The target is a P-II family nitrogen regulator from Rhodocyclales.

Target sequence: MTALAHIGRGIEKKLLTAIIRPGKGRRLLEQFAEAPGVLSMSHHHARGTGSSWSQRGKRFFTEQDVLIVLVEADHADAVFAGLYAAAGLGEQGAGMIFSETVLRGHPMMPLDAADW

Starting binder sequence: GVARVDAKVAGDPDALPDAIAIIAARAARRLGARVDSVDATSPSPSGEYTLTFDNPDVRAAVEVEELPPLAGGKRYRVPLTVTTDS

This is the structural model for those sequences.
Amino acid sequence: MTALAHIGRGIEKKLLTAIIRPGKGRRLLEQFAEAPGVLSMSHHHARGTGSSWSQRGKRFFTEQDVLIVLVEADHADAVFAGLYAAAGLGEQGAGMIFSETVLRGHPMMPLDAADW
Amino acid sequence: GVARVDAKVAGDPDALPDAIAIIAARAARRLGARVDSVDATSPSPSGEYTLTFDNPDVRAAVEVEELPPLAGGKRYRVPLTVTTDS
Repeated sequence: MTALAHIGRGIEKKLLTAIIRPGKGRRLLEQFAEAPGVLSMSHHHARGTGSSWSQRGKRFFTEQDVLIVLVEADHADAVFAGLYAAAGLGEQGAGMIFSETVLRGHPMMPLDAADW
Repeated sequence: GVARVDAKVAGDPDALPDAIAIIAARAARRLGARVDSVDATSPSPSGEYTLTFDNPDVRAAVEVEELPPLAGGKRYRVPLTVTTDS
């Protein structure tokens, strides 16, 4: 990812994360990995939705696919909407997608799995 | 230190605490902390969420905003700030 920090000279990027049912990540990667503006795309199998929750809150020890997409900001809305539609995220229990701004300007700031 | 995240979330609103937890965990990990809980303070999916961490010096503030829908699906803005005393 160090090369992406240098390649990202002046271009704002978004990081998209989709949490979806297991087994769907490969098809979405095939469909979107070469979409306009997509700089990298990967998927991982994950257990649960992150850190453990309090007992008052919902506990999630379900298996999930997690898609991670680095995309140029001016294409991010289109890729976001496309993934939302292709993954059927309007359906109850299908999952979610979110976007985060990747701050430009620190050429040695890596984006890797340890940051998750 | 301070970590700010301004995320847009789309999907099942029942999953908002999950999305907030993932967003907060990423930010808090850079500050050396783990998220213990995310609790909604109102029955509406928009509004204030209370976060706790395994490090008492780490605090977060988030008030979730509802956005115009995407293809008829529900959308939210999660403007999260995670802070620590140093």

All structures and changes in binding described here are computed by a model that judges predicted interfaces; none is measured.

## Design 1: I22V and R30N

Q: On the binder's first helix, I22 rests against target I19 and F98, and R30 forms a salt bridge with target D115. What do I22V and R30N do together?

A: They are predicted to be harmless but no help, so the starting binder remains the parent, the best design so far. The binder shifts, V22 keeps only F98, and N30 has no steady partner. The D115 bridge appears dispensable.

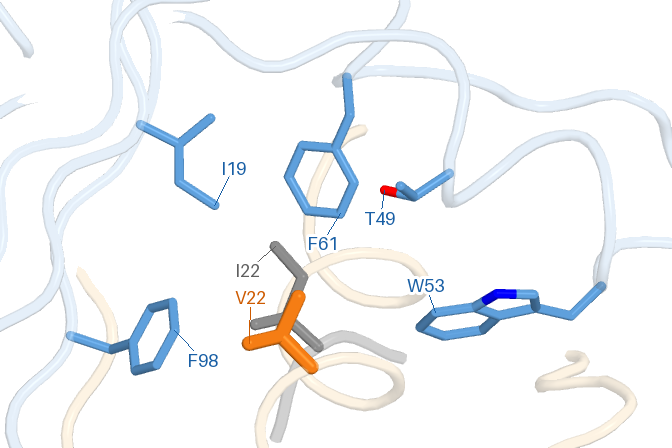
I22V near target I19 and F98, with the old side chain gray, the new one orange and target residues blue. Here and below, any dashes link polar atoms that lie close in one sampled model; some don't hold up in repeat predictions, and the text doesn't count them.

## Design 2: A15L

Q: Binder A15, on the same helix, touches target M96. How does A15L fare?

A: It ranks better and becomes the parent. The binder repositions, and its L15 lies against both G95 and M96. Glycine has no side chain, so the larger leucine probably covers surface that alanine leaves open.

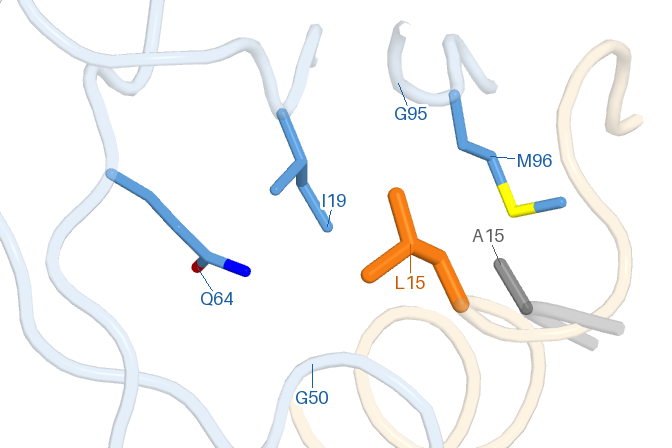
A15L with target I19, G95 and M96.

## Design 3: K8R

Q: Binder K8, in a loop, makes a backbone-to-backbone hydrogen bond with target S99. Does K8R matter?

A: Predicted binding is about the same, and the parent stays. R8 keeps the bond, which needs no particular side chain, although the binder moves and loses packing on target W53.

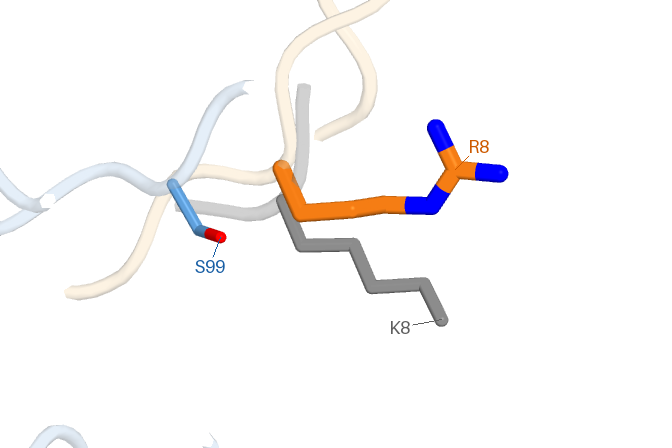
K8R beside target S99.

## Design 4: V5T and K8R

Q: Binder V5, on the first strand, packs against target E100, while K8 bonds to S99. What if V5T accompanies K8R?

A: The pair is predicted to be helpful, and both carry forward. T5 only grazes E100, R8 keeps its backbone bond, and binder L15 now also reaches target I19. Since K8R alone changes little, V5T probably makes the difference, alone or with R8, though its own contacts do not show how.

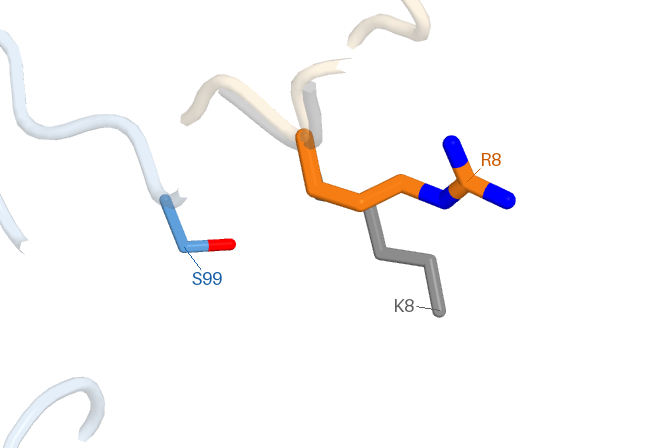
K8R and target S99 in the design that also carries V5T.

## Design 5: D12P and L70R

Q: Binder D12 hydrogen-bonds through its side chain to the backbone of target G93, and through its backbone to G95. Binder L70, in another loop, packs on target F80 and Y84. What comes of D12P with L70R?

A: The design is less likely to bind, by the model. P12 touches G90 and Q92 but makes neither bond, as proline lacks both a carboxylate and a backbone NH. R70 trades the aromatic rings for a salt bridge with target D77. Either loss could be responsible.

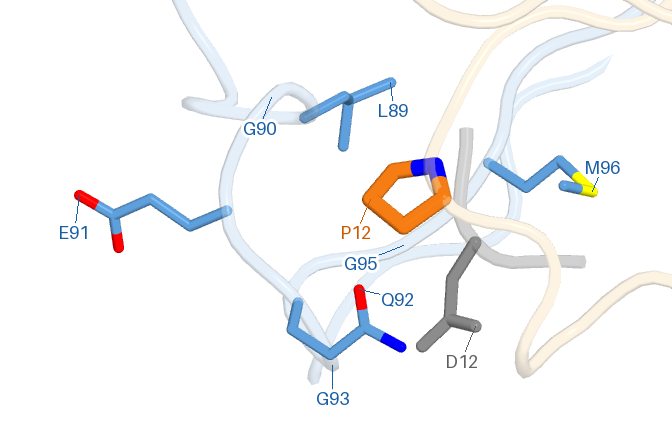
D12P beside target G90, Q92, G93 and G95.

## Design 6: V38I

Q: Binder V38, on the second strand, packs on target W53 and shares a backbone hydrogen bond with it. What does the extra carbon of V38I do?

A: It is predicted to diminish binding. I38 still touches W53, but the backbone bond disappears, as does a bond from binder D39 to target S52. The added bulk may nudge the two backbones apart.

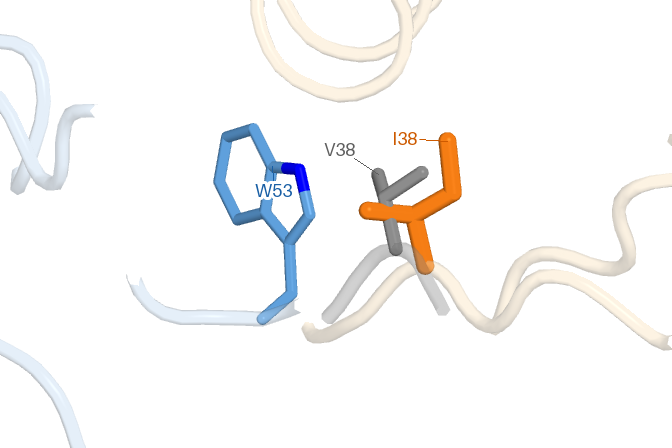
V38I against target W53.

## Design 7: R26K

Q: Binder R26, on the first helix, hydrogen-bonds to target T17 and forms a salt bridge with E100. How does R26K compare?

A: It is a poorer predicted binder. K26 retains the salt bridge but loses T17. Arginine's broad guanidinium group can serve both partners at once, which lysine's single amino group apparently cannot do here.

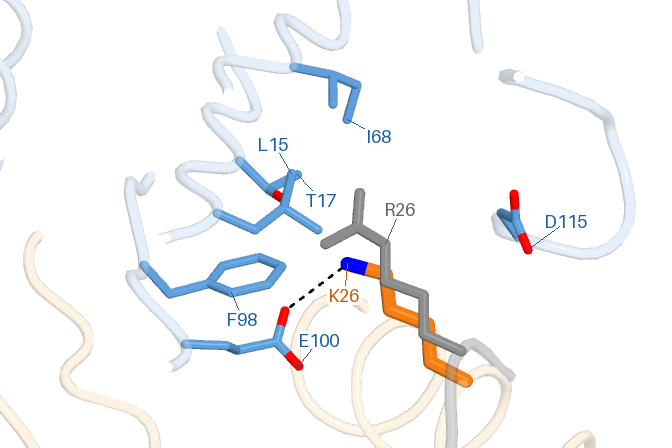
R26K with target T17, F98 and E100.

## Design 8: I23F

Q: Binder I23 packs against the ring of target F98. What happens with I23F?

A: The design ranks worse. F23 touches both F98 and E100, while binder L15 loses target I19. The larger ring may sit awkwardly beside the charged glutamate and disturb the helix's fit.

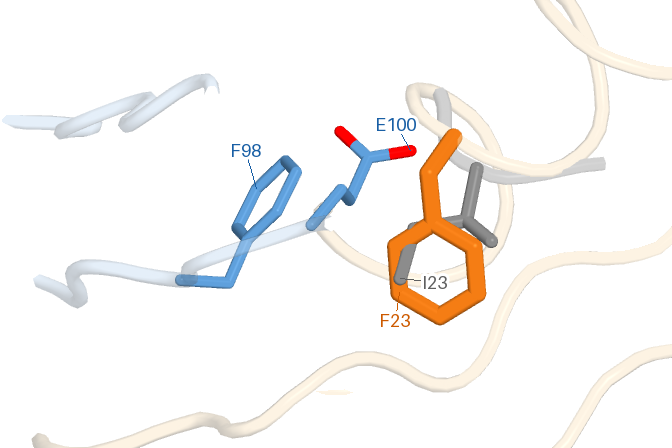
I23F beside target F98 and E100.

## Design 9: R8Q and G11P

Q: Binder R8 bonds to the backbone of target S99, and G11 in the same loop lightly brushes target Y84, L89, G95 and M96. How do R8Q and G11P fare?

A: The result is far less likely to bind, by the model. Q8 keeps its bond and adds target F80, but the binder shifts and its D12 loses the backbone bond to G95. Rigid proline may distort a loop that relies on glycine's freedom, though neither substitution is tested alone.

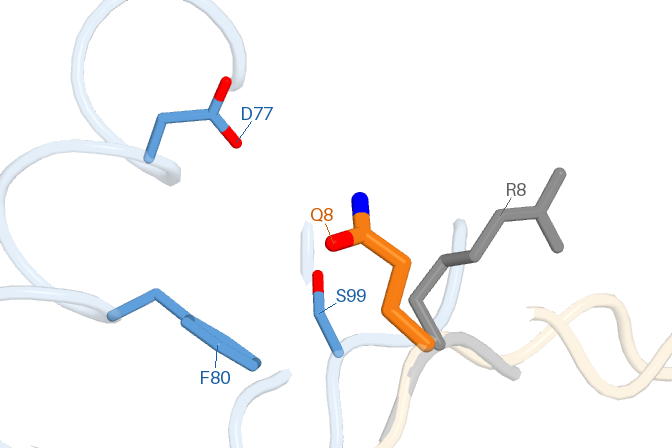
R8Q with target D77, F80 and S99.

## Design 10: D12K

Q: Binder D12 holds the backbone of target G93 and G95. What does reversing its charge with D12K do?

A: This is predicted to be very harmful. K12 keeps the backbone bond to G95 and touches G93, but no longer hydrogen-bonds to it. Aspartate can accept a bond from a backbone NH and lysine's side chain cannot, which likely explains much of the drop.

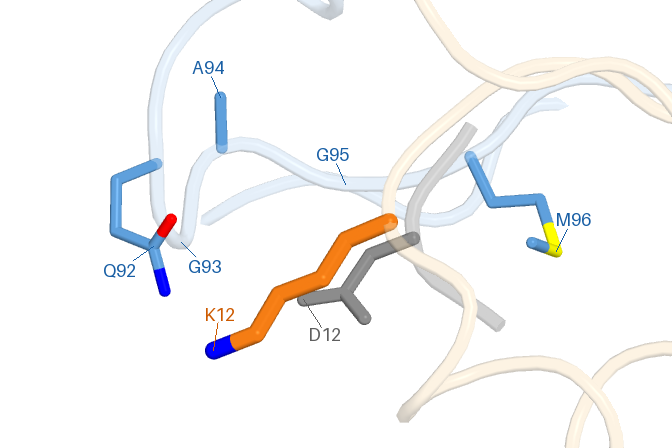
D12K against the target stretch from Q92 to M96.

## Design 11: A3S and L15I

Q: Binder A3, on the first strand, has no lasting target contact, whereas binder L15 packs on target I19, G95 and M96. What follows from A3S with L15I?

A: The design ranks worse. S3 also stays clear of the target, and I15 keeps G95 and M96 but misses I19. Isoleucine branches nearer the backbone and may lack leucine's reach, although A3S could contribute.

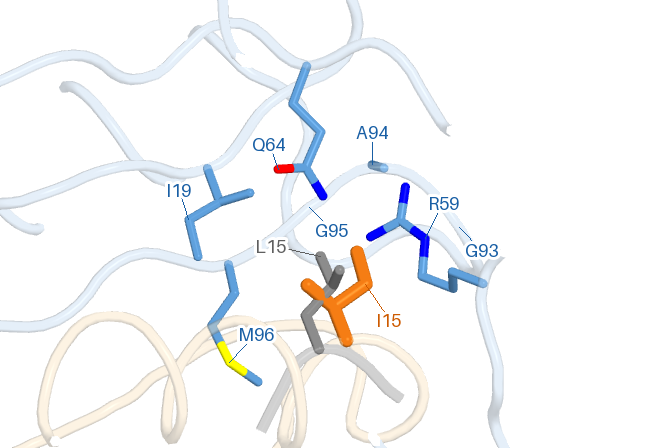
L15I with target I19, G95 and M96.

## Design 12: I23K, R30E and D39E

Q: In the binder, I23 packs on target F98, R30 now just skims target M108, and D39 hydrogen-bonds to target S52. What is the effect of I23K, R30E and D39E?

A: Together they are predicted to diminish binding. K23 keeps F98 and gains a salt bridge with E100, E30 only brushes target R104, and E39 loses S52. The binder also shifts and loses packing on target W53. The new bridge evidently does not offset the other changes.

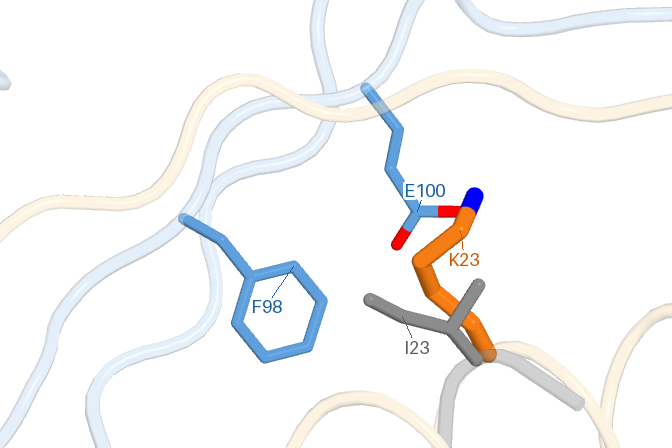
I23K with target F98 and E100.

## Design 13: I22K and R30L

Q: Binder I22 sits against target I19 and F98, while R30 hardly meets M108. How does I22K with R30L turn out?

A: It is a poorer predicted binder. K22 keeps I19 but loses F98, and L30 touches target H106. Valine at 22 keeps F98 and is tolerated in Design 1, so a charge on this hydrophobic patch is a plausible cause, though R30L may share the blame.

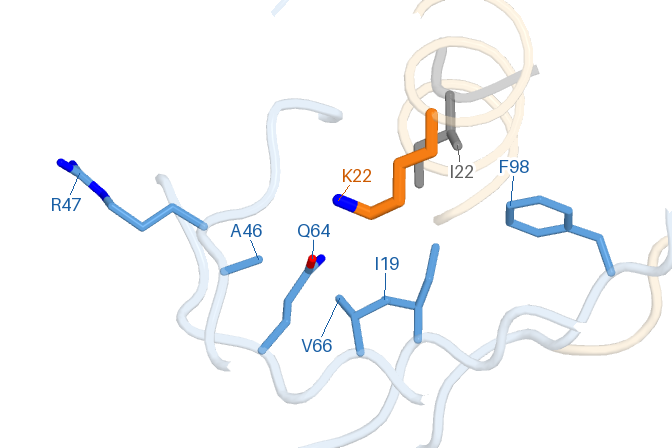
I22K near target I19 and F98.

## Design 14: V9P, A10Q and A40V

Q: Binder V9 packs on target M96 and F98. Its neighbor A10 touches target F80 and Y84 and bonds backbone to backbone with I97, while binder A40 has no stable contact. What do V9P, A10Q and A40V do?

A: They are predicted to boost binding, and all three enter the parent. P9 and Q10 keep the same partners, and V40 still has none. The binder shifts, bringing its Y76 onto M96 while giving up contacts with target S99, W53 and S52. Proline may steady the loop and glutamine may cover more of the rings, but no single substitution can be credited.

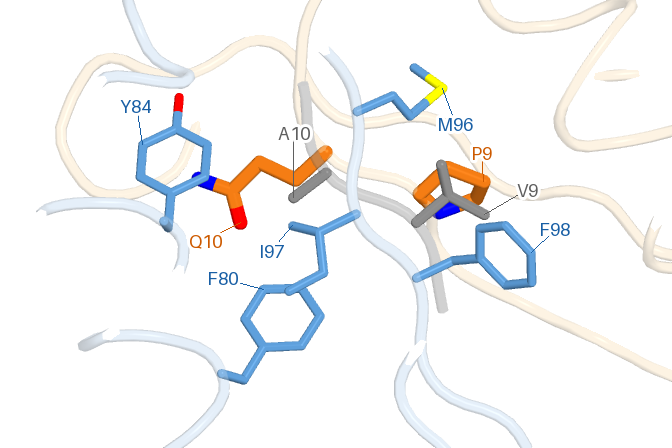
A10Q and V9P with target F80, Y84, M96, I97 and F98.

## Design 15: Q10I, A19L and V38W

Q: Binder Q10 contacts target F80, Y84 and I97, binder A19 touches target F98, and V38 now has no steady partner. Where do Q10I, A19L and V38W lead?

A: The design ranks far worse. I10 keeps the same contacts, binder L19 adds M96, and W38 grazes target T49 and G50. Binder I22 loses F98, perhaps crowded out by the new leucine, but the cause cannot be isolated.

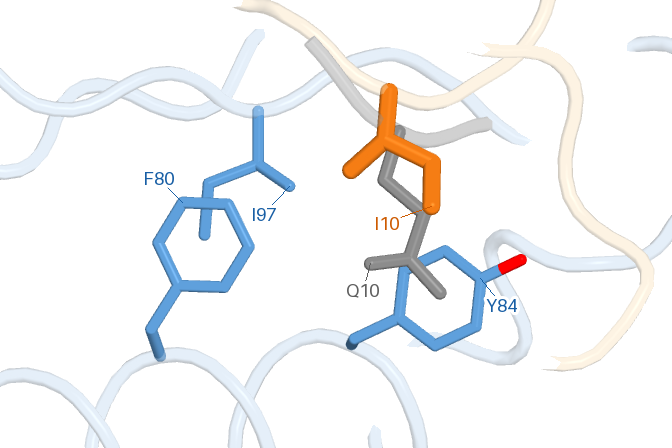
Q10I with target F80, Y84 and I97.

## Design 16: D12V and D18P

Q: Binder D12 bonds to target G93 and G95, and D18, on the first helix, now hydrogen-bonds to target Q64. What about D12V with D18P?

A: The pair is predicted to be harmful, so the parent stays. V12 packs on G95 and keeps that backbone bond but loses G93. P18 exchanges Q64 for a contact with target W53. The missing hydrogen bonds probably both matter, and proline may also strain the helix.

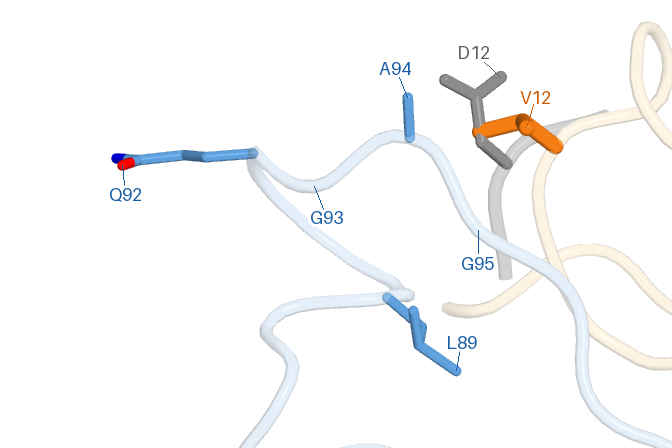
D12V beside target Q92, G93 and G95.

## What the predictions favor

Design 14 is the best overall, carrying V5T, K8R, V9P, A10Q, A15L and A40V. It ranks far better than the start, with a confidently predicted interface.

Final binder sequence: GVARTDARPQGDPDLLPDAIAIIAARAARRLGARVDSVDVTSPSPSGEYTLTFDNPDVRAAVEVEELPPLAGGKRYRVPLTVTTDS

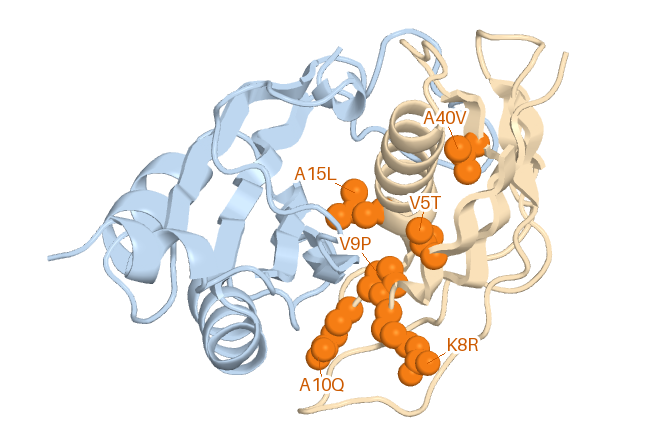
The final complex, with the target pale blue, the binder pale orange and side chains that differ from the start as orange spheres.

The predictions favor a binder loop that follows the target's backbone: P9 against M96 and F98, Q10 bonded to I97 beside F80 and Y84, and D12 holding G93 and G95. Every design that replaces D12 loses the G93 bond and ranks worse.

Along the binder's helix, they favor nonpolar side chains of fitted size: L15, L16, A19, I22 and I23 cover the patch formed by target I19, G95, M96 and F98. At its edges, binder R26 engages target T17 and E100, and binder D18 bonds to target Q64.

Avoid lysine at binder positions 12 and 26, phenylalanine at 23 and isoleucine at 38. Lysine at 22 or 23, leucine at 19 and proline at 11 or 18 also look unfavorable, though each is tested only alongside other substitutions.